# Editing a nanobody against a Sphingomonas STAS/SEC14 domain-containing protein

Target sequence: MNPTHTIRADPQQKLVDITLAGLFDVPRVIRLAVEVKAAIDSLALARHEHLTLIDVSDFSLQSQDVISALQSAFSNPRYASRRLAVITDKSLSPMQVQRVLKRDTVQWFDNRREAEVWLRADQPTHSP

Starting nanobody (VHH): EVQLVESGGGLVQAGGSLRLSCVASGITIENDLMAWYRQPPGNERDWVATISGGLILYADSVKGRFTVSRDNAKNTLYLQMNSLEPEDTATYYCWDFEDDIWGQGTLVTVSS

A model of the two together, with the target as the first chain:
Amino acid sequence: MNPTHTIRADPQQKLVDITLAGLFDVPRVIRLAVEVKAAIDSLALARHEHLTLIDVSDFSLQSQDVISALQSAFSNPRYASRRLAVITDKSLSPMQVQRVLKRDTVQWFDNRREAEVWLRADQPTHSP
Amino acid sequence: EVQLVESGGGLVQAGGSLRLSCVASGITIENDLMAWYRQPPGNERDWVATISGGLILYADSVKGRFTVSRDNAKNTLYLQMNSLEPEDTATYYCWDFEDDIWGQGTLVTVSS
Repeated sequence: MNPTHTIRADPQQKLVDITLAGLFDVPRVIRLAVEVKAAIDSLALARHEHLTLIDVSDFSLQSQDVISALQSAFSNPRYASRRLAVITDKSLSPMQVQRVLKRDTVQWFDNRREAEVWLRADQPTHSP
Repeated sequence: EVQLVESGGGLVQAGGSLRLSCVASGITIENDLMAWYRQPPGNERDWVATISGGLILYADSVKGRFTVSRDNAKNTLYLQMNSLEPEDTATYYCWDFEDDIWGQGTLVTVSS
């Protein structure tokens, strides 16, 4: 499967929405990291205020070099989210993926709707 | 102002060695994710190596021949290139992830 990634920043939900698919190489991990950093910065929030959703349901089992690059690029605590929801329909190696983003509350889901409900439950809702 | 400046390129015979330097100013590179890229004549820029803290990764084409290192006291990233081949001919660039800044490049020509 050809590698792809998409990243959307949603200021209304304070959310960075990421989809990864296929088999990555290290250059793609680096490009992904740059784009995710830019997406987080575009929200103009204080540190740790944003939420992250990562859909890896079409992500192949990655090489150790790619996993190490992901861990290195995403271990900066400046960019850790308040909550991280991970969508997967197959087991990636849990130990490989779990070390990439270990600073925040992380929850695993097998469908996107439940992940979004969980992320929104963390946000205060107030009506005057 | 943030700058990266590469040097150390030149003409070398196949089998020879060169050491490239990338001097940073305006930032401290000590634990930054940094990379070396190269652009062969008429081609796109290719990834060569990445360093981040204690992690160092290499492209398959350079493993065992190239070594990345960092001298924090001089705020400098190095690329030691050994056993050079004509296919290594390219302009070499250093890159810093945190500021998304490229150097101007230094040309390496490997003659057969």

The site on this STAS/SEC14 domain-containing protein comprised a helical stretch from Val26 to Lys37, another from Asp65 to Ala73, and the loop residues Asn76, Arg78 and Tyr79. Numbering is sequential along each chain and follows no antibody scheme. All structures and binding outcomes here were computed, and none was measured.

At the start, the nanobody's Trp47, Trp95 and Phe97 covered the first stretch, while its Leu33, Ser52, Leu55, Leu57 and Lys63 reached the second. Each mutant was built on the best design so far, called the parent sequence, and compared with it.

## 1. L57R+F97L

L57R+F97L underperformed badly in silico. In the parent sequence, CDR2's Leu57 rested against target Val26, Asp65 and Ala69, and CDR3's Phe97 against target Ala33, Val34 and Lys37. The mutant could not be placed reliably. Arginine brought a long, charged side chain to a partly nonpolar patch and leucine gave up the aromatic ring, so either could have been responsible.

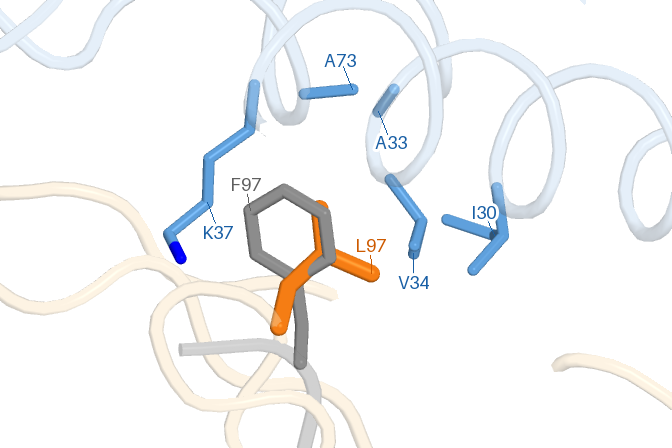
F97L near target Ala33, Val34 and Lys37, with the old side chain gray, the new one orange and target residues blue. Throughout, dashed lines are the polar contacts of just the one model drawn; the description keeps to bonds found in a majority of the models.

## 2. L33H+F97L

L33H+F97L was predicted to be very harmful. Leu33 in CDR1 had touched target Ala73, whose methyl group offers nothing to histidine's polar nitrogens. No dependable binding mode emerged. A second loss involving F97L cast suspicion on that edit, without isolating it.

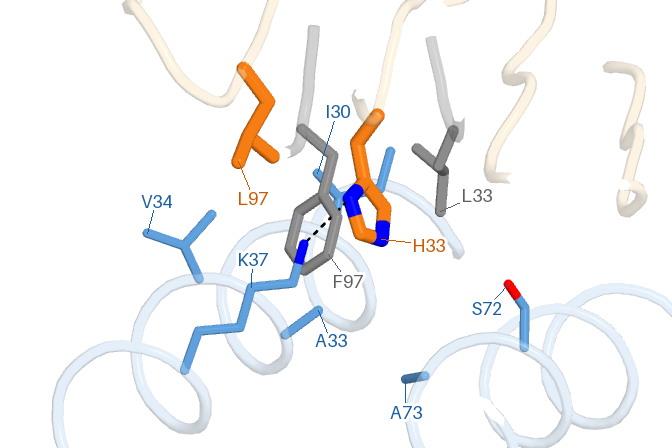
L33H and F97L with target Ala33, Val34, Lys37 and Ala73.

## 3. L33E+S52A

The L33E+S52A mutant underperformed the parent sequence in silico. Glutamate put a charge where Leu33 had met target Ala73, and alanine removed the hydroxyl of CDR2's Ser52, which had hydrogen-bonded to target Ser72. The docking was too uncertain to show which mattered.

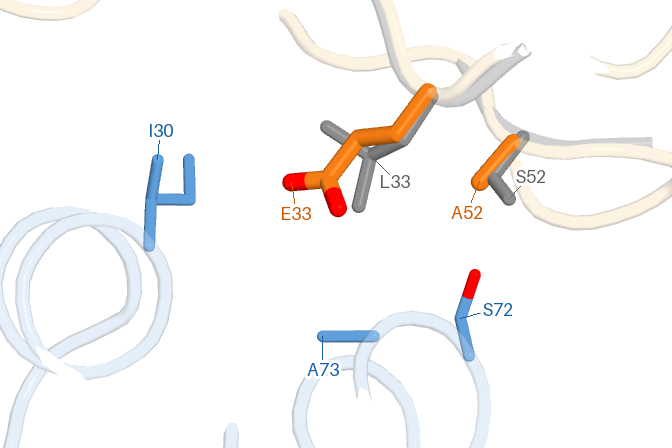
L33E and S52A, laid onto the parent sequence's pose, with target Ile30, Ser72 and Ala73.

## 4. L55F+F97Y

Combining L55F+F97Y proved strongly harmful in the prediction. Leu55 in CDR2 had leaned on target Ser68, where a rigid ring may have fitted poorly. Tyrosine added a hydroxyl to the ring lying against target Ala33, Val34 and Lys37. Without a trustworthy complex, both explanations remained guesses.

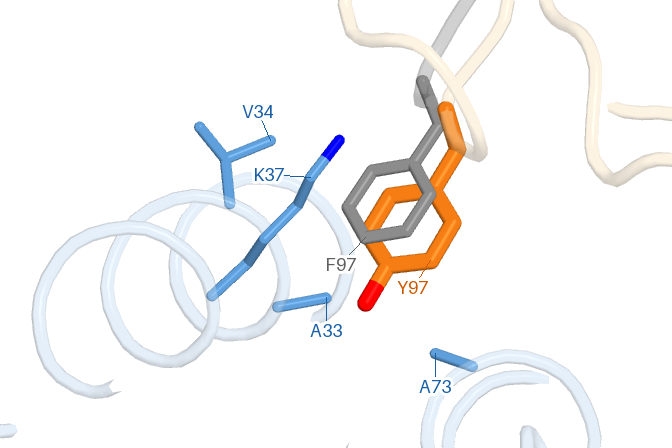
F97Y beside target Ala33, Val34 and Lys37.

## 5. L57S+E98I

L57S+E98I underperformed in silico. Ser57 only grazed target Val26 and Asp65 and no longer reached Ala69. In CDR3, Ile98 traded Glu98's hydrogen bond to target Asn76 for simple packing, and the framework's Lys63 lost its salt bridge to target Asp65.

New contacts did form, from nanobody Leu33, Thr50 and the Ser52 backbone to target Ala69, Val26 and Ser68, respectively. They apparently did not make up for the losses.

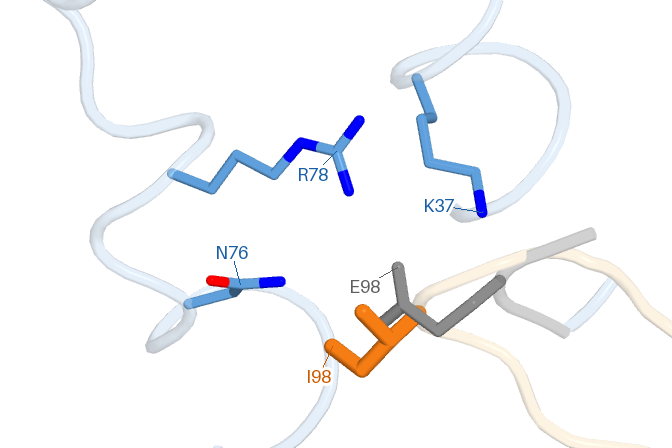
E98I among target Lys37, Asn76 and Arg78.

## 6. T50N+S52I

A large drop in predicted binding followed T50N+S52I. Thr50 in CDR2 had just brushed target Ile30, a nonpolar neighbor for asparagine's amide, and isoleucine gave up Ser52's hydrogen bond to target Ser72. The model found no convincing placement, and the two effects could not be separated.

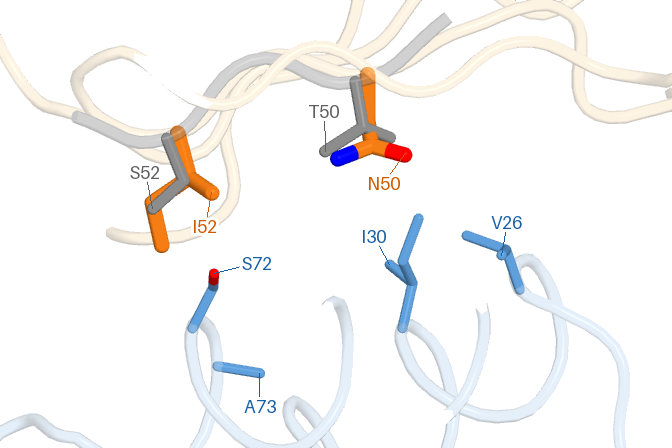
T50N and S52I with target Val26, Ile30, Ser72 and Ala73.

## 7. L57V

L57V alone was predicted to be very harmful. Leu57 had spanned target Val26, Asp65 and Ala69, and with valine the complex was no longer well defined. Shorter reach might have contributed, but the even smaller serine had kept a defined pose in mutant 5, albeit alongside another edit, so size was probably not the whole story.

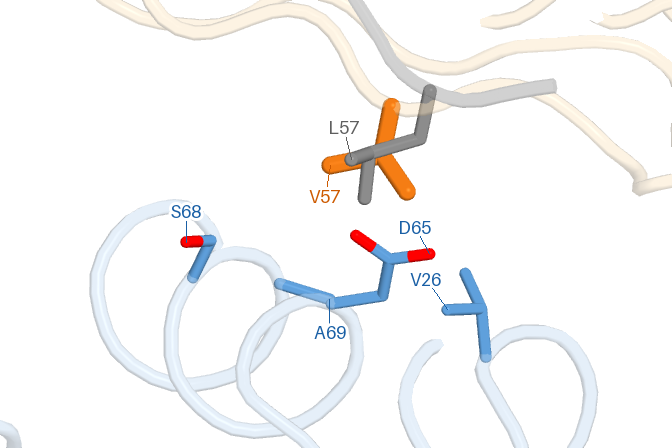
L57V facing target Val26, Asp65, Ser68 and Ala69.

## 8. L57I

L57I also underperformed in silico, though less severely than valine. Isoleucine matches leucine in size and hydrophobicity, yet it gave no reliable fit against the same three target residues. Like valine, it branches next to the backbone, which suggested that this patch preferred leucine's shape, with the fork farther out.

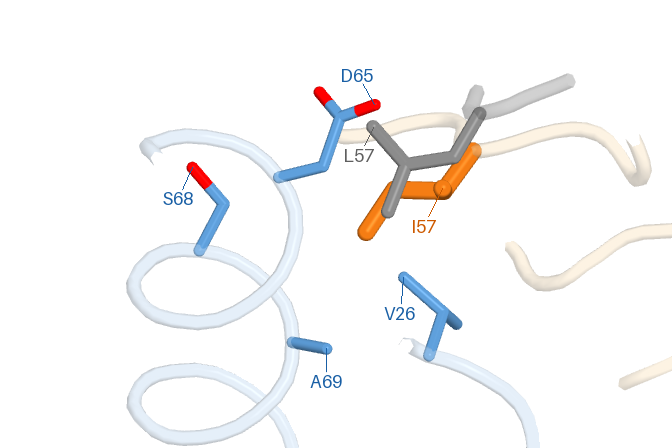
L57I facing target Val26, Asp65, Ser68 and Ala69.

## 9. D100E

D100E outperformed the parent sequence in silico and replaced it. Asp100 in CDR3 had made only a glancing contact with target Val34. Glu100 lay against target Lys37 and formed a salt bridge with it, and the backbone of nanobody Phe97 gained a hydrogen bond to the same lysine. Since the charge was unchanged, the likely benefit was the extra methylene, which let the carboxylate reach its partner.

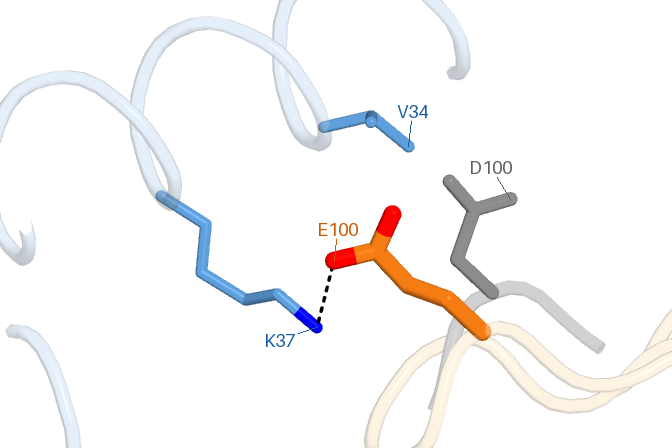
D100E with target Val34 and Lys37.

## 10. F97Y+E98G

The model rated F97Y+E98G as highly harmful. By now, nanobody Glu98 made a salt bridge to target Arg78, hydrogen bonds to Asn76 and Tyr79, and a backbone hydrogen bond to Lys37. Glycine removed that side chain and probably loosened the loop, while tyrosine again added polarity at Phe97's largely nonpolar contact. No credible complex remained, and either edit might have sufficed.

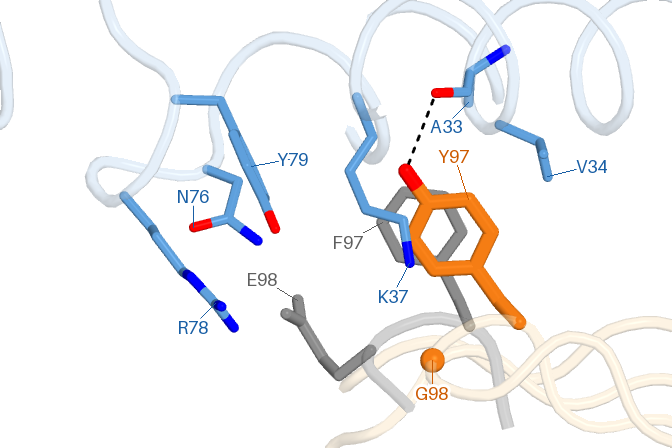
F97Y and E98G near target Ala33, Val34, Lys37, Asn76, Arg78 and Tyr79.

## 11. S52I+D99E

S52I+D99E was predicted to be helpful, and both edits joined D100E in the parent sequence. Ile52 exchanged the hydrogen bond to target Ser72 for packing against Ser72 and Ala73. In CDR3, Asp99 had skimmed target Lys37, whereas Glu99 kept no lasting contact. Nanobody Thr50 also settled against target Ile30, and Glu98 against target Tyr79.

The new packing made Ile52 a plausible contributor, but neither edit was tested alone. Its earlier loss in mutant 6 could have come from T50N or from the different parent sequence.

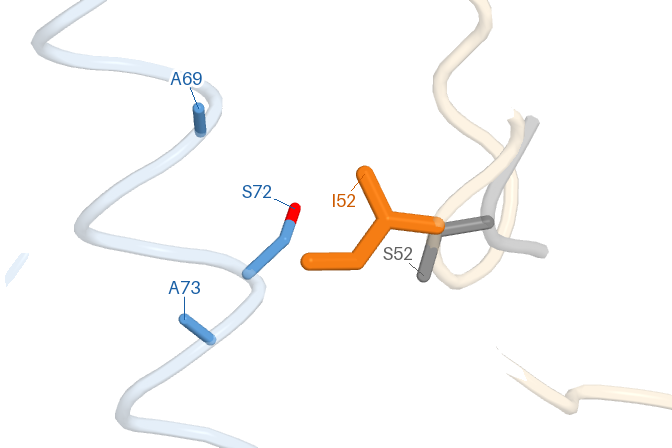
S52I beside target Ala69, Ser72 and Ala73.

## 12. T50A+L55Y

With T50A+L55Y, the nanobody underperformed by a wide margin in silico. Ala50 hardly reached target Ile30, which Thr50 had packed against, while Tyr55 kept Leu55's contact with target Ser68. Nanobody Ile52 lost target Ala73, and Glu100 stopped packing against target Lys37. A gap at position 50, a bulky ring at 55, or both may have disturbed the wider fit.

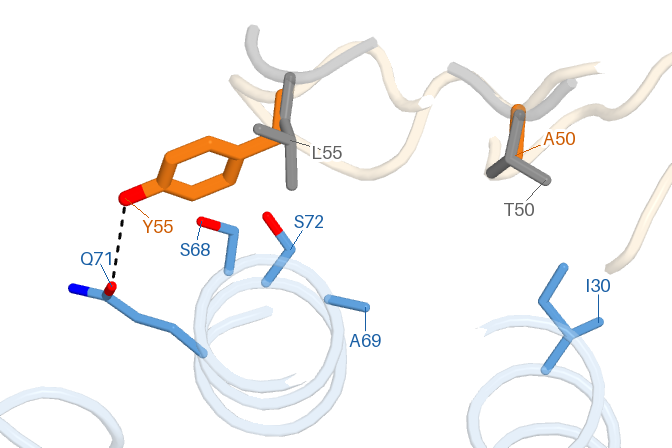
T50A and L55Y with target Ile30, Ser68, Ala69 and Ser72.

## 13. G54D

G54D was predicted to be harmless but offered no gain, so it was not kept. Neither glycine nor aspartate at this CDR2 position held a contact with the target, which probably explained the tolerance for a new charge. Nanobody Ile52 lost its contact with target Ala73 at no evident cost, so that contact alone seemed dispensable.

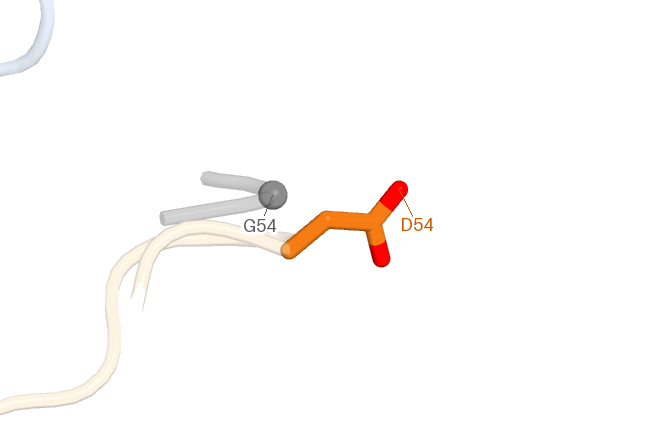
G54D, with no target residue near enough to draw.

## 14. N31G

N31G performed about the same as the parent sequence in silico and was not carried forward. Asn31 in CDR1 had no consistent target partner, and neither did glycine, so removing the amide presumably took nothing from the interface.

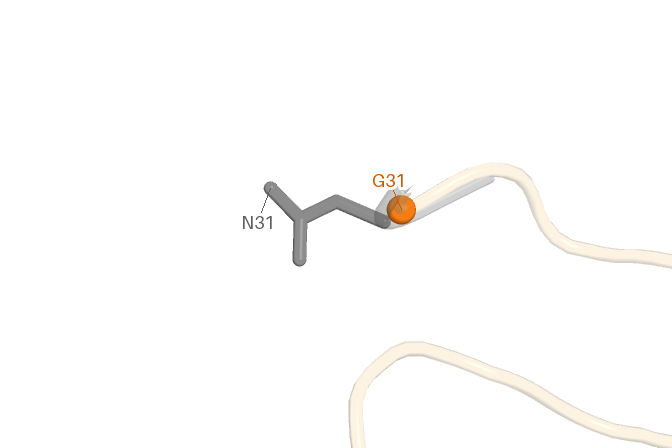
N31G, with no target residue within drawing range.

## 15. E98L+E100W

The pair E98L+E100W was predicted to do severe harm. Nanobody Glu98 had paired with target Arg78 and hydrogen-bonded to Tyr79, while Glu100 had paired with target Lys37. Neither hydrophobic replacement could form a salt bridge, and the mutant had no well-supported pose. Losing both charges opposite a basic patch was a likely cause, although tryptophan's bulk may have added to it.

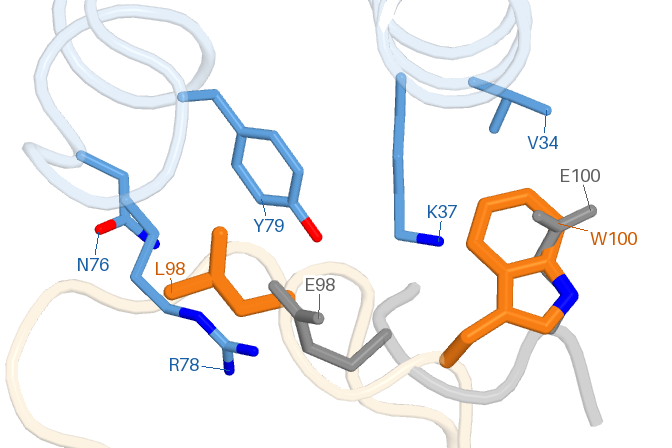
E98L and E100W with target Lys37, Asn76, Arg78 and Tyr79.

## 16. L55S

L55S underperformed heavily in silico. Serine kept only a faint contact with target Ser68, where Leu55 had packed. Nanobody Leu57 lost target Ala69, Lys63 lost its salt bridge to target Asp65, and Ile52 shifted from target Ala73 to Ala69. A regained hydrogen bond from Glu98 to target Asn76 did not compensate. One edit caused all this, suggesting that Leu55 helped position its neighbors along the helix.

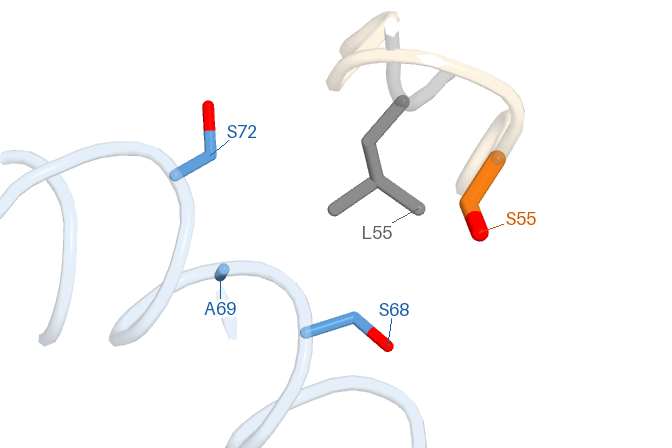
L55S near target Ser68, Ala69 and Ser72.

## The resulting design

The best design was mutant 11, carrying S52I+D99E+D100E. It far outperformed the starting nanobody in silico, although its predicted interface was only moderately confident.

Final sequence: EVQLVESGGGLVQAGGSLRLSCVASGITIENDLMAWYRQPPGNERDWVATIIGGLILYADSVKGRFTVSRDNAKNTLYLQMNSLEPEDTATYYCWDFEEEIWGQGTLVTVSS

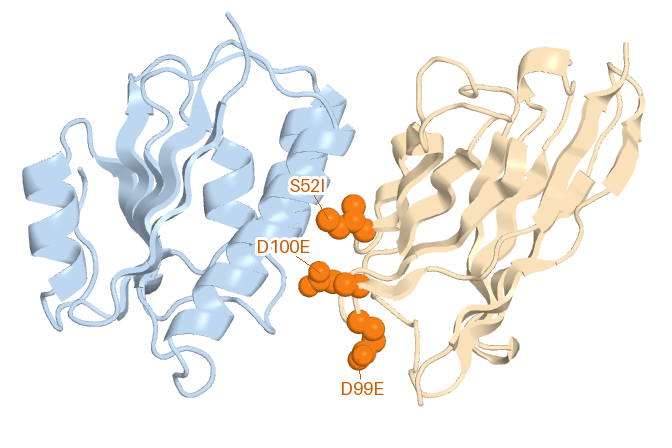
The whole final complex, with the target pale blue, the nanobody pale orange and side chains that differ from the start as orange spheres.

## What this target wants from a binder

The predictions favored hydrophobic cover over the target's Val26, Pro27, Ile30, Ala33 and Val34, supplied by nanobody Trp47, Thr50, Trp95 and Phe97. The tryptophans were never varied. Every mutant that changed Thr50 or Phe97 fared much worse, though each carried a second edit.

Along the target's Asp65 to Ala73 helix, they favored leucine at nanobody positions 55 and 57, where single edits gave the clearest evidence. Isoleucine suited position 52 in the company of D99E, and the unedited Lys63 paired with target Asp65.

At the basic patch, they favored glutamates: nanobody Glu98 for target Arg78 and Tyr79, and Glu100 for target Lys37, where aspartate appeared too short.

The predictions argued against serine at nanobody position 55 and valine or isoleucine at 57. Less directly, they disfavored aromatic rings at 55, polar residues at 33 and loss of the acids at 98 and 100. Positions 31 and 54 each tolerated the one edit tried, with nothing gained.